# Substitutions in a minibinder against a bacterial OB-fold protein

The target was a bacterial Zn-ribbon domain-containing OB-fold protein.

Target sequence: MSISEKITKTTTPTYWEGEIPVNYIYTFGLAGEAFFRAIKDKGTFLATRCEECEVTFVPPKAYCDRCFEKLEKYVDVGTTGYVETYTVTFRNMDGSAKKLPRILAMVRIDGTDGGIIHYLQGIPFDEVAIGMPVQAILKPKAERVGGIEDIVGFGPPKK

Starting binder sequence: GDDFADLRGQPLRVIAKMNDLPDNEANRFVADAEVLDRSRFSGFFLPVRLTGPAEFFDRLTPGVEATLILEDANGEELLQHVFRVPPRPQ

Folding the sequences together gives this model.
Amino acid sequence: MSISEKITKTTTPTYWEGEIPVNYIYTFGLAGEAFFRAIKDKGTFLATRCEECEVTFVPPKAYCDRCFEKLEKYVDVGTTGYVETYTVTFRNMDGSAKKLPRILAMVRIDGTDGGIIHYLQGIPFDEVAIGMPVQAILKPKAERVGGIEDIVGFGPPKK
Amino acid sequence: GDDFADLRGQPLRVIAKMNDLPDNEANRFVADAEVLDRSRFSGFFLPVRLTGPAEFFDRLTPGVEATLILEDANGEELLQHVFRVPPRPQ
């Protein structure tokens, strides 16, 4: 629950509040446009770094959420990472069974303090593990449109 | 994507287990769950509140891998979420 959880501090806690990722996410605004353009054109992820707070944001942020400085320098951080958490869904919300279970992972991107939530691909259901190395699978360059669909998912790292 | 808005206000249940222990009834522990209505990105995250005895939360050992199994009111499994238990808040 570290990426999907907001923990309320208590002396004798009777509840936790958190977030379980159940779909992949988008970024928006100017930083989001740069992020998807780099995926489309270069096949890589961009991050923004706050030198003051020593935090590297992926997806990139236009402003540091800690010191509020405008972040104008984008860093190419590649597309490799590891599974930090994952969610397996066996049923749709209407109660019907999925034909094939989906595995949604919070993938922490190497060299950053953030991550991307997306589906896992090409990994057997019983072999998924926290800490597992993965890499983004992108559409062929000619098929990319500059949006989240350019990322097919995350799978075993390329050799 | 999936629309989890229909779960708001429905009584849900979570079963937790620590993944370093054998998976049996003695090692499973239960809390109530509810979906919160506070996400601007419908379908991306399921905002949940887990409510239970202090023992439920004490059994979530920081730094150890755990599995949450979310069930609907009929006991049907909706999802499993696997994560490393975060440090306790200060």

All structures and binding effects described here were predicted by computer, not measured.

## Helix 1 and the interface strands

Round 1 introduced A54E into the starting design, and the substitution was predicted to be affinity-neutral. Position 54 lay in the binder's helix 1, where neither alanine nor glutamate held a steady contact with the target. Elsewhere, binder Phe45 picked up a contact with target Met1, to no evident benefit. The starting design remained the template, the best design so far and the basis for further substitutions.

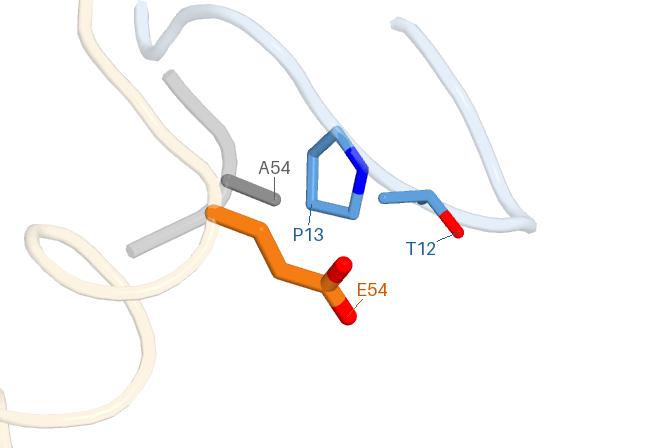
A54E near target Thr12 and Pro13, with the old side chain in gray, the new one in orange and target residues in blue. These views use one predicted model apiece and draw its polar contacts as dashes; the description keeps to bonds found in a majority of the models.

Round 2 combined V48K, R49L and L60I, and the prediction was severely impaired binding. In the template, Val48 in the binder's strand 3 formed a backbone hydrogen bond with target Gly18 and rested against Ile20. Its neighbor Arg49 lay against target Tyr15 and Glu17, forming a salt bridge with the latter, while Leu60 sat in a loop without a stable target contact.

The variant could not be placed on the target with confidence. Putting a charged lysine beside hydrophobic Ile20 and removing the charge partner of Glu17 were both plausible costs, but the three effects could not be separated. None of the substitutions was kept.

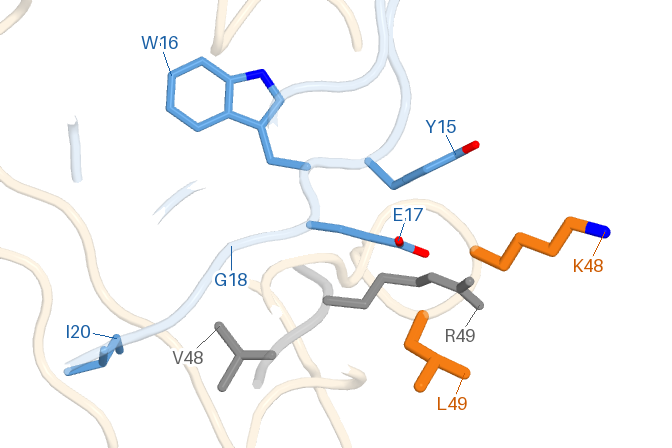
V48K and R49L, with the variant laid onto the earlier design's pose beside target Tyr15, Trp16, Glu17, Gly18 and Ile20.

With L79Y in round 3, the complex was expected to form less readily. Leu79, in the binder's strand 5, had nestled against target Ile20, Thr87 and Thr89. The tyrosine variant yielded no reliable binding geometry, so its contacts were unknown. A long, rigid ring with a polar tip may have been a poor fit for a space that suited a branched aliphatic side chain. Leucine was retained.

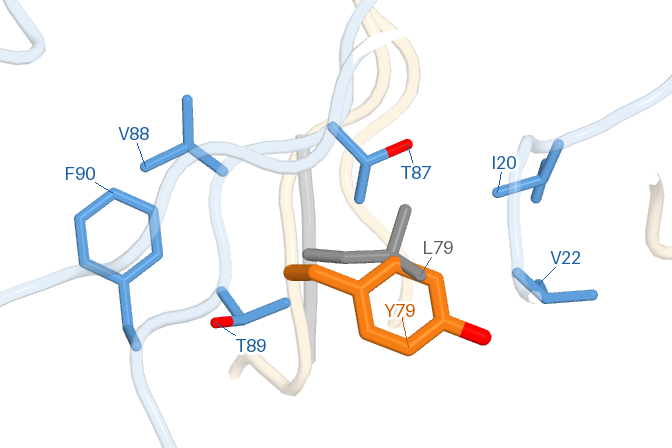
L79Y among target Ile20, Val22, Thr87, Val88, Thr89 and Phe90.

Round 4 tested R49K, and the predicted binding outcome relative to the template was a wash. Lysine preserved the strand 3 packing against target Tyr15 and Glu17, but not the salt bridge that arginine had made. This suggested that the bridge itself was dispensable, at least when a long, positively charged side chain still covered that surface. The template kept Arg49.

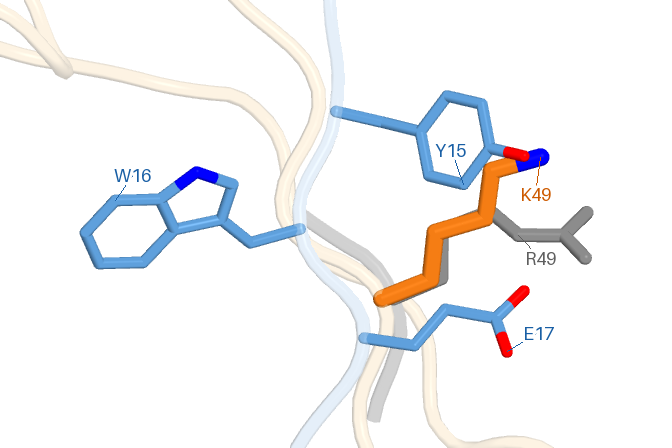
R49K alongside target Tyr15, Trp16 and Glu17.

## Strand 5 and the surrounding positions

In round 5, the V82Y variant was predicted to outperform the template by a wide margin. Binder Val82, in strand 5, had made a backbone hydrogen bond with target Tyr86 and touched both Tyr86 and Ile130. Tyrosine kept the bond and the Tyr86 packing, but exchanged Ile130 for Val88 and Phe125.

The larger aromatic side chain probably covered a hydrophobic patch that valine was too short to reach. The predicted gain came despite two lost contacts, binder Glu77 with target Phe90 and binder Leu79 with target Thr89. This variant became the template.

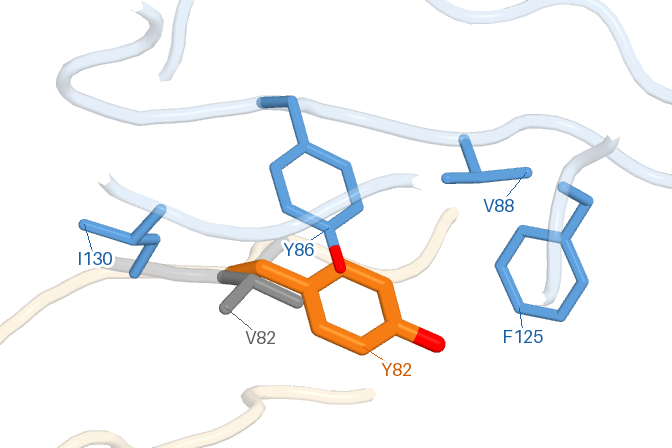
V82Y with target Tyr86, Val88, Phe125 and Ile130.

Round 6 made E77V, whose modelled interface was likely worse than the template's. Glu77, in the binder loop before strand 5, had only grazed target Phe90 and Arg91. Valine packed against Phe90, binder Leu78 gained a backbone hydrogen bond to the same residue, and binder Leu79 regained target Thr89.

These added contacts did not explain the decline, although losing a negative charge near Arg91 may have contributed. The substitution was discarded.

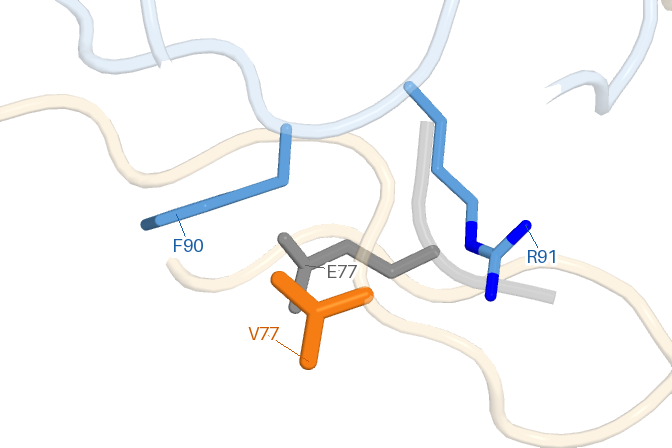
E77V next to target Phe90 and Arg91.

Round 7 brought together F41I, A54E and E65D, a set classified as affinity-enhancing in the prediction. In a binder loop, Phe41 had brushed target Thr27, whereas Ile41 had no persistent contact. In helix 1, Glu54 now reached target Thr12, which alanine had not. In strand 4, the shorter Asp65 kept the acidic character of Glu65 and its contact with target Ile130.

The Thr12 contact was the clearest addition, but A54E alone had been neutral on the starting design, so no single substitution could take the credit. All three entered the template.

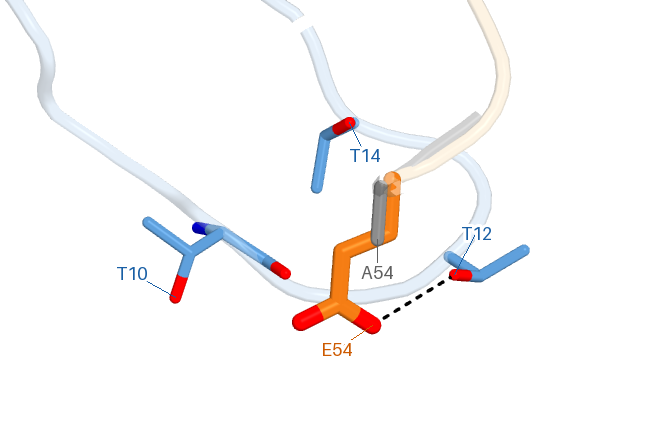
A54E beside target Thr10, Thr12 and Thr14.

For Y82V in round 8, the calculation indicated greatly impaired binding. In this template, binder Tyr82 packed against target Tyr86 and Val88. Valine kept the backbone bond and packing with Tyr86, but traded Val88 for Ile130. Binder Asp2 also lost its hydrogen bond to target Thr89 and its salt bridge with Lys98.

New contacts from binder Asp3 to target Met93 and from binder Phe45 to target Ile25 did not compensate. This reversal supported the importance of the aromatic side chain in a second sequence background, and Tyr82 stayed.

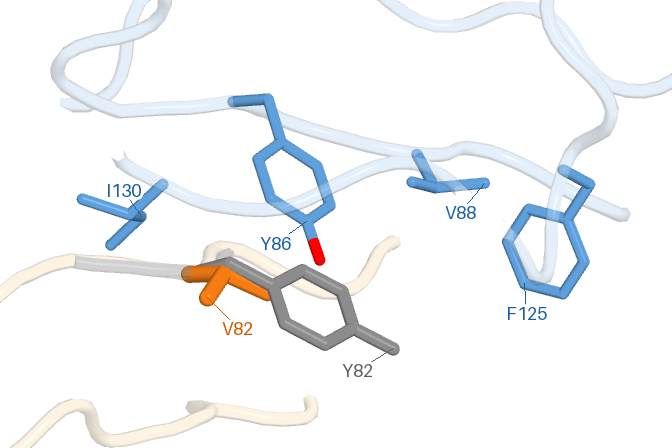
Y82V with target Tyr86, Val88, Phe125 and Ile130.

When the binder underwent I41F, E54A and Y82V in round 9, the complex was predicted to form less readily. Neither residue at position 41 engaged the target steadily, and Ala54 only skimmed target Thr12, against which glutamate had packed. Val82 again contacted Ile130 in place of Val88, and binder Glu76 lost its salt bridge with target Arg91.

The decline was consistent with removing Tyr82, yet it was smaller than with Y82V alone, a warning against simply adding up the effects of substitutions. The template was unchanged.

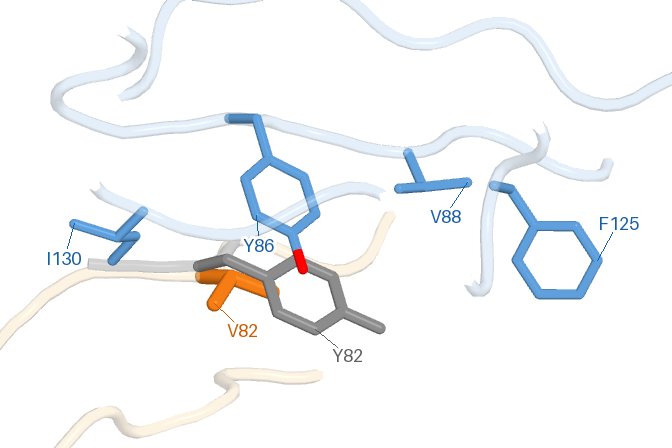
Y82V in the triple variant, with target Tyr86, Val88, Phe125 and Ile130.

Round 10 tested Q80M, and the computed binding outcome was a heavy loss against the template. Binder Gln80, in strand 5, formed a backbone hydrogen bond with target Val88 and lay against Phe90. Methionine did both as well, so the local contacts offered no explanation. Further away, binder Asp2 lost its links to target Thr89 and Lys98. Glutamine's polar amide may have helped organize this region in a way that methionine could not, and it was retained.

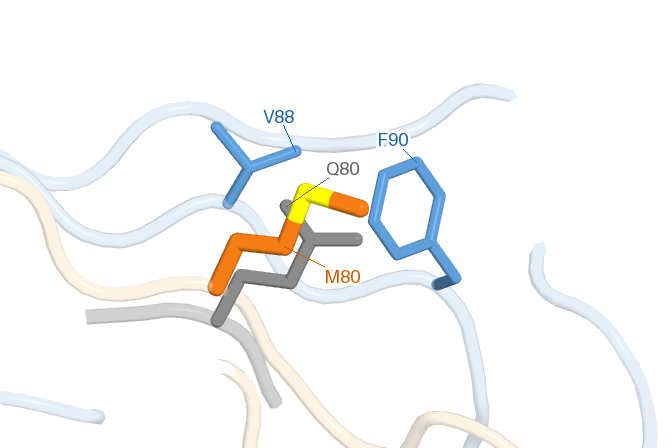
Q80M beside target Val88 and Phe90.

## Contacts around target Thr14 and Phe90

In round 11, the G52N variant was predicted to underperform the template. Binder Gly52, in strand 3, had made a backbone hydrogen bond with target Thr14, whereas asparagine held no steady contact. Binder Pro53 gained contacts with target Tyr15 and Trp16, and binder Leu70 with Ile20. Meanwhile, binder Val48 lost Ile20, Phe57 lost Tyr15, and Asp2 lost its bond to Thr89.

Glycine can adopt backbone conformations that are costly for most residues, and adding a side chain probably disturbed the strand pairing here. Gly52 was kept.

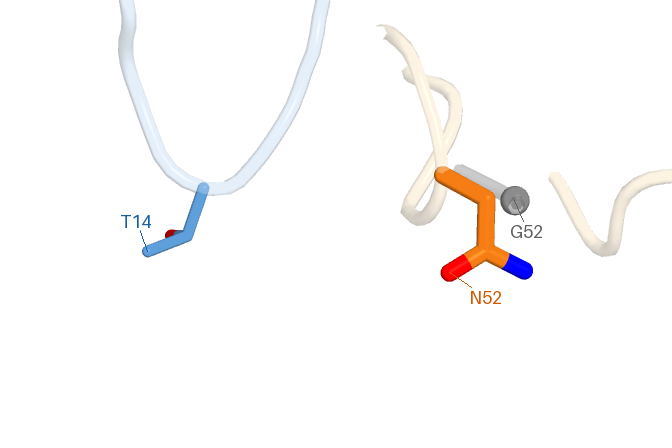
G52N next to target Thr14.

Round 12 combined I41F, E71Q and Q80M, giving a modelled interface that was likely much worse than the template's. Binder positions 41 and 71, the latter in strand 4, had no stable target contacts before or after. Met80 preserved the backbone bond to target Val88 but this time lost Phe90, and binder Asp2 again let go of Thr89 and Lys98. Because Q80M alone had caused a large predicted loss, it was the leading suspect. The set was not adopted.

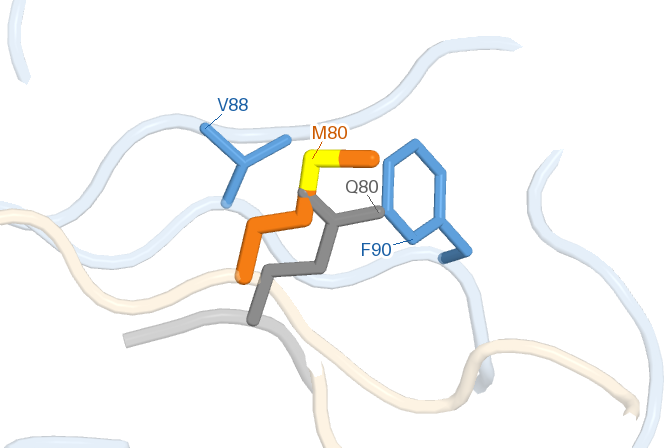
Q80M in the triple variant, with target Val88 and Phe90.

The round 13 substitution, Q80R, was predicted to be strongly affinity-reducing. Like glutamine, arginine bonded through its backbone to target Val88 and packed against Phe90. However, the salt bridge between binder Glu76 and target Arg91 disappeared, possibly because another positive charge had arrived nearby.

With both a hydrophobic and a charged replacement faring badly, position 80 appeared to favor glutamine's size and neutral polarity, although the contacts did not establish why. Gln80 remained.

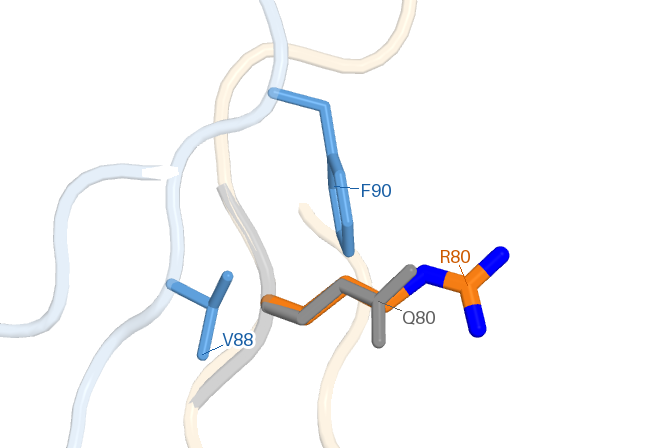
Q80R beside target Val88 and Phe90.

Round 14 introduced F57Y, E76N and L78V, and the predicted result was impaired binding. In helix 1, Tyr57 kept phenylalanine's packing against target Thr14, Tyr15 and Trp16 and added a hydrogen bond to the Thr14 backbone. In the loop, Asn76 gave up glutamate's salt bridge and made only glancing contact with target Arg91. In strand 5, Leu78 had scarcely reached target Thr89, whereas Val78 formed a backbone bond with Phe90 and touched Arg91.

Binder Asp3 also gained target Met93, while Asp2 lost its bond to Thr89. The missing salt bridge may have mattered, but no substitution was tested separately. As in round 6, extra hydrogen bonding did not secure a better prediction, and the template stood.

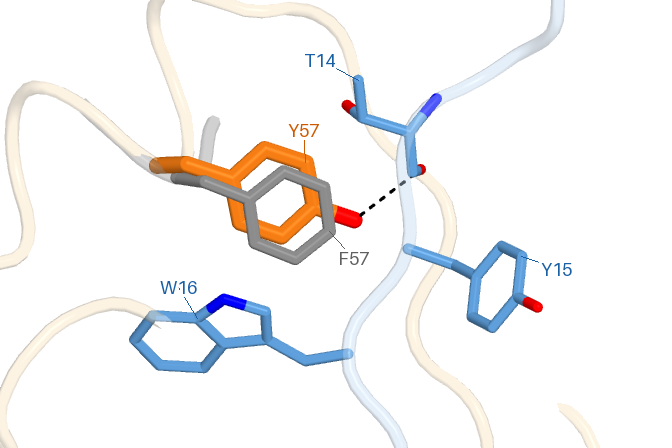
F57Y against target Thr14, Tyr15 and Trp16.

## Contacts near the target's N-terminus

With P89V in round 15, the complex was expected to form about as readily as before. Pro89, in the binder's C-terminal loop, had rested on target Ile7, and valine had no lasting contact. That peripheral interaction therefore seemed to contribute little. The template kept proline.

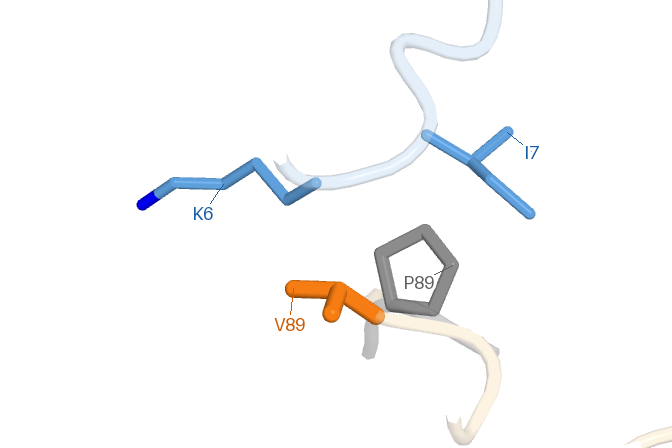
P89V near target Lys6 and Ile7.

For F45L in round 16, the predicted binding outcome relative to the template was a gain. Phe45, in the binder's strand 3, had touched target Met1, Glu19, Pro21 and Ile117. Leucine kept only Glu19 and Pro21, and neighboring binder Phe44 lost its contact with target Tyr24.

The contacts alone did not account for the improvement. One possibility was that the smaller, still hydrophobic side chain let the paired strands settle with less strain. Leu45 was carried forward.

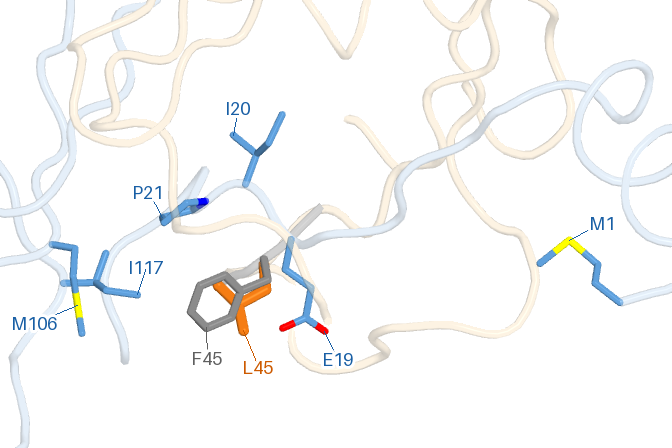
F45L among target Met1, Glu19, Ile20, Pro21, Met106 and Ile117.

## The whole interface

The round 16 variant was the best design overall, carrying F41I, F45L, A54E, E65D and V82Y. It was predicted to bind far better than the starting design, and its interface was modelled with confidence.

Final binder sequence: GDDFADLRGQPLRVIAKMNDLPDNEANRFVADAEVLDRSRISGFLLPVRLTGPEEFFDRLTPGVDATLILEDANGEELLQHYFRVPPRPQ

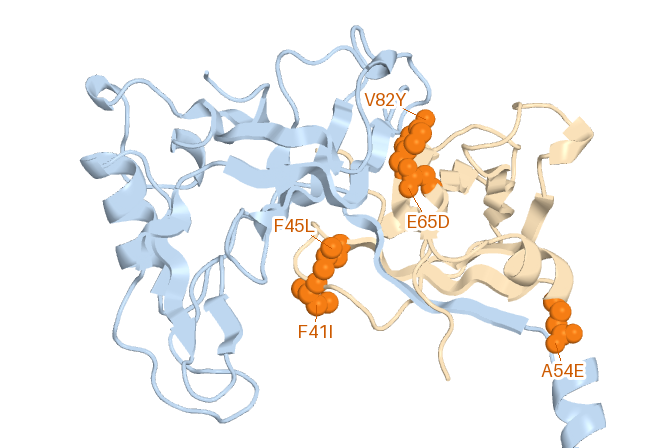
The final complex, with the target in pale blue, the binder in pale orange and side chains that differ from the start as orange spheres.

The predictions favored a binder that paired backbones with two stretches of the target. Binder Phe44, Leu46, Val48, Leu50 and Gly52 bonded along the stretch from Thr14 to Asn23, while Gln80, His81 and Tyr82 engaged Tyr86 to Val88. Hydrophobic side chains accompanied this pairing, with binder Leu46, Val48 and Leu79 gathered on target Ile20 and binder Phe57 covering Thr14 to Trp16.

The clearest predicted preferences were for tyrosine at binder position 82, reaching target Tyr86, Val88 and Phe125, and for glutamine at 80. The models also favored leucine at 45 and 79 and glycine at 52, and accepted either arginine or lysine at 49. They disfavored valine at 82, methionine or arginine at 80, tyrosine at 79, asparagine at 52 and, more tentatively, removing acidic side chains near target Arg91. Adding contacts was not enough in itself to improve predicted binding.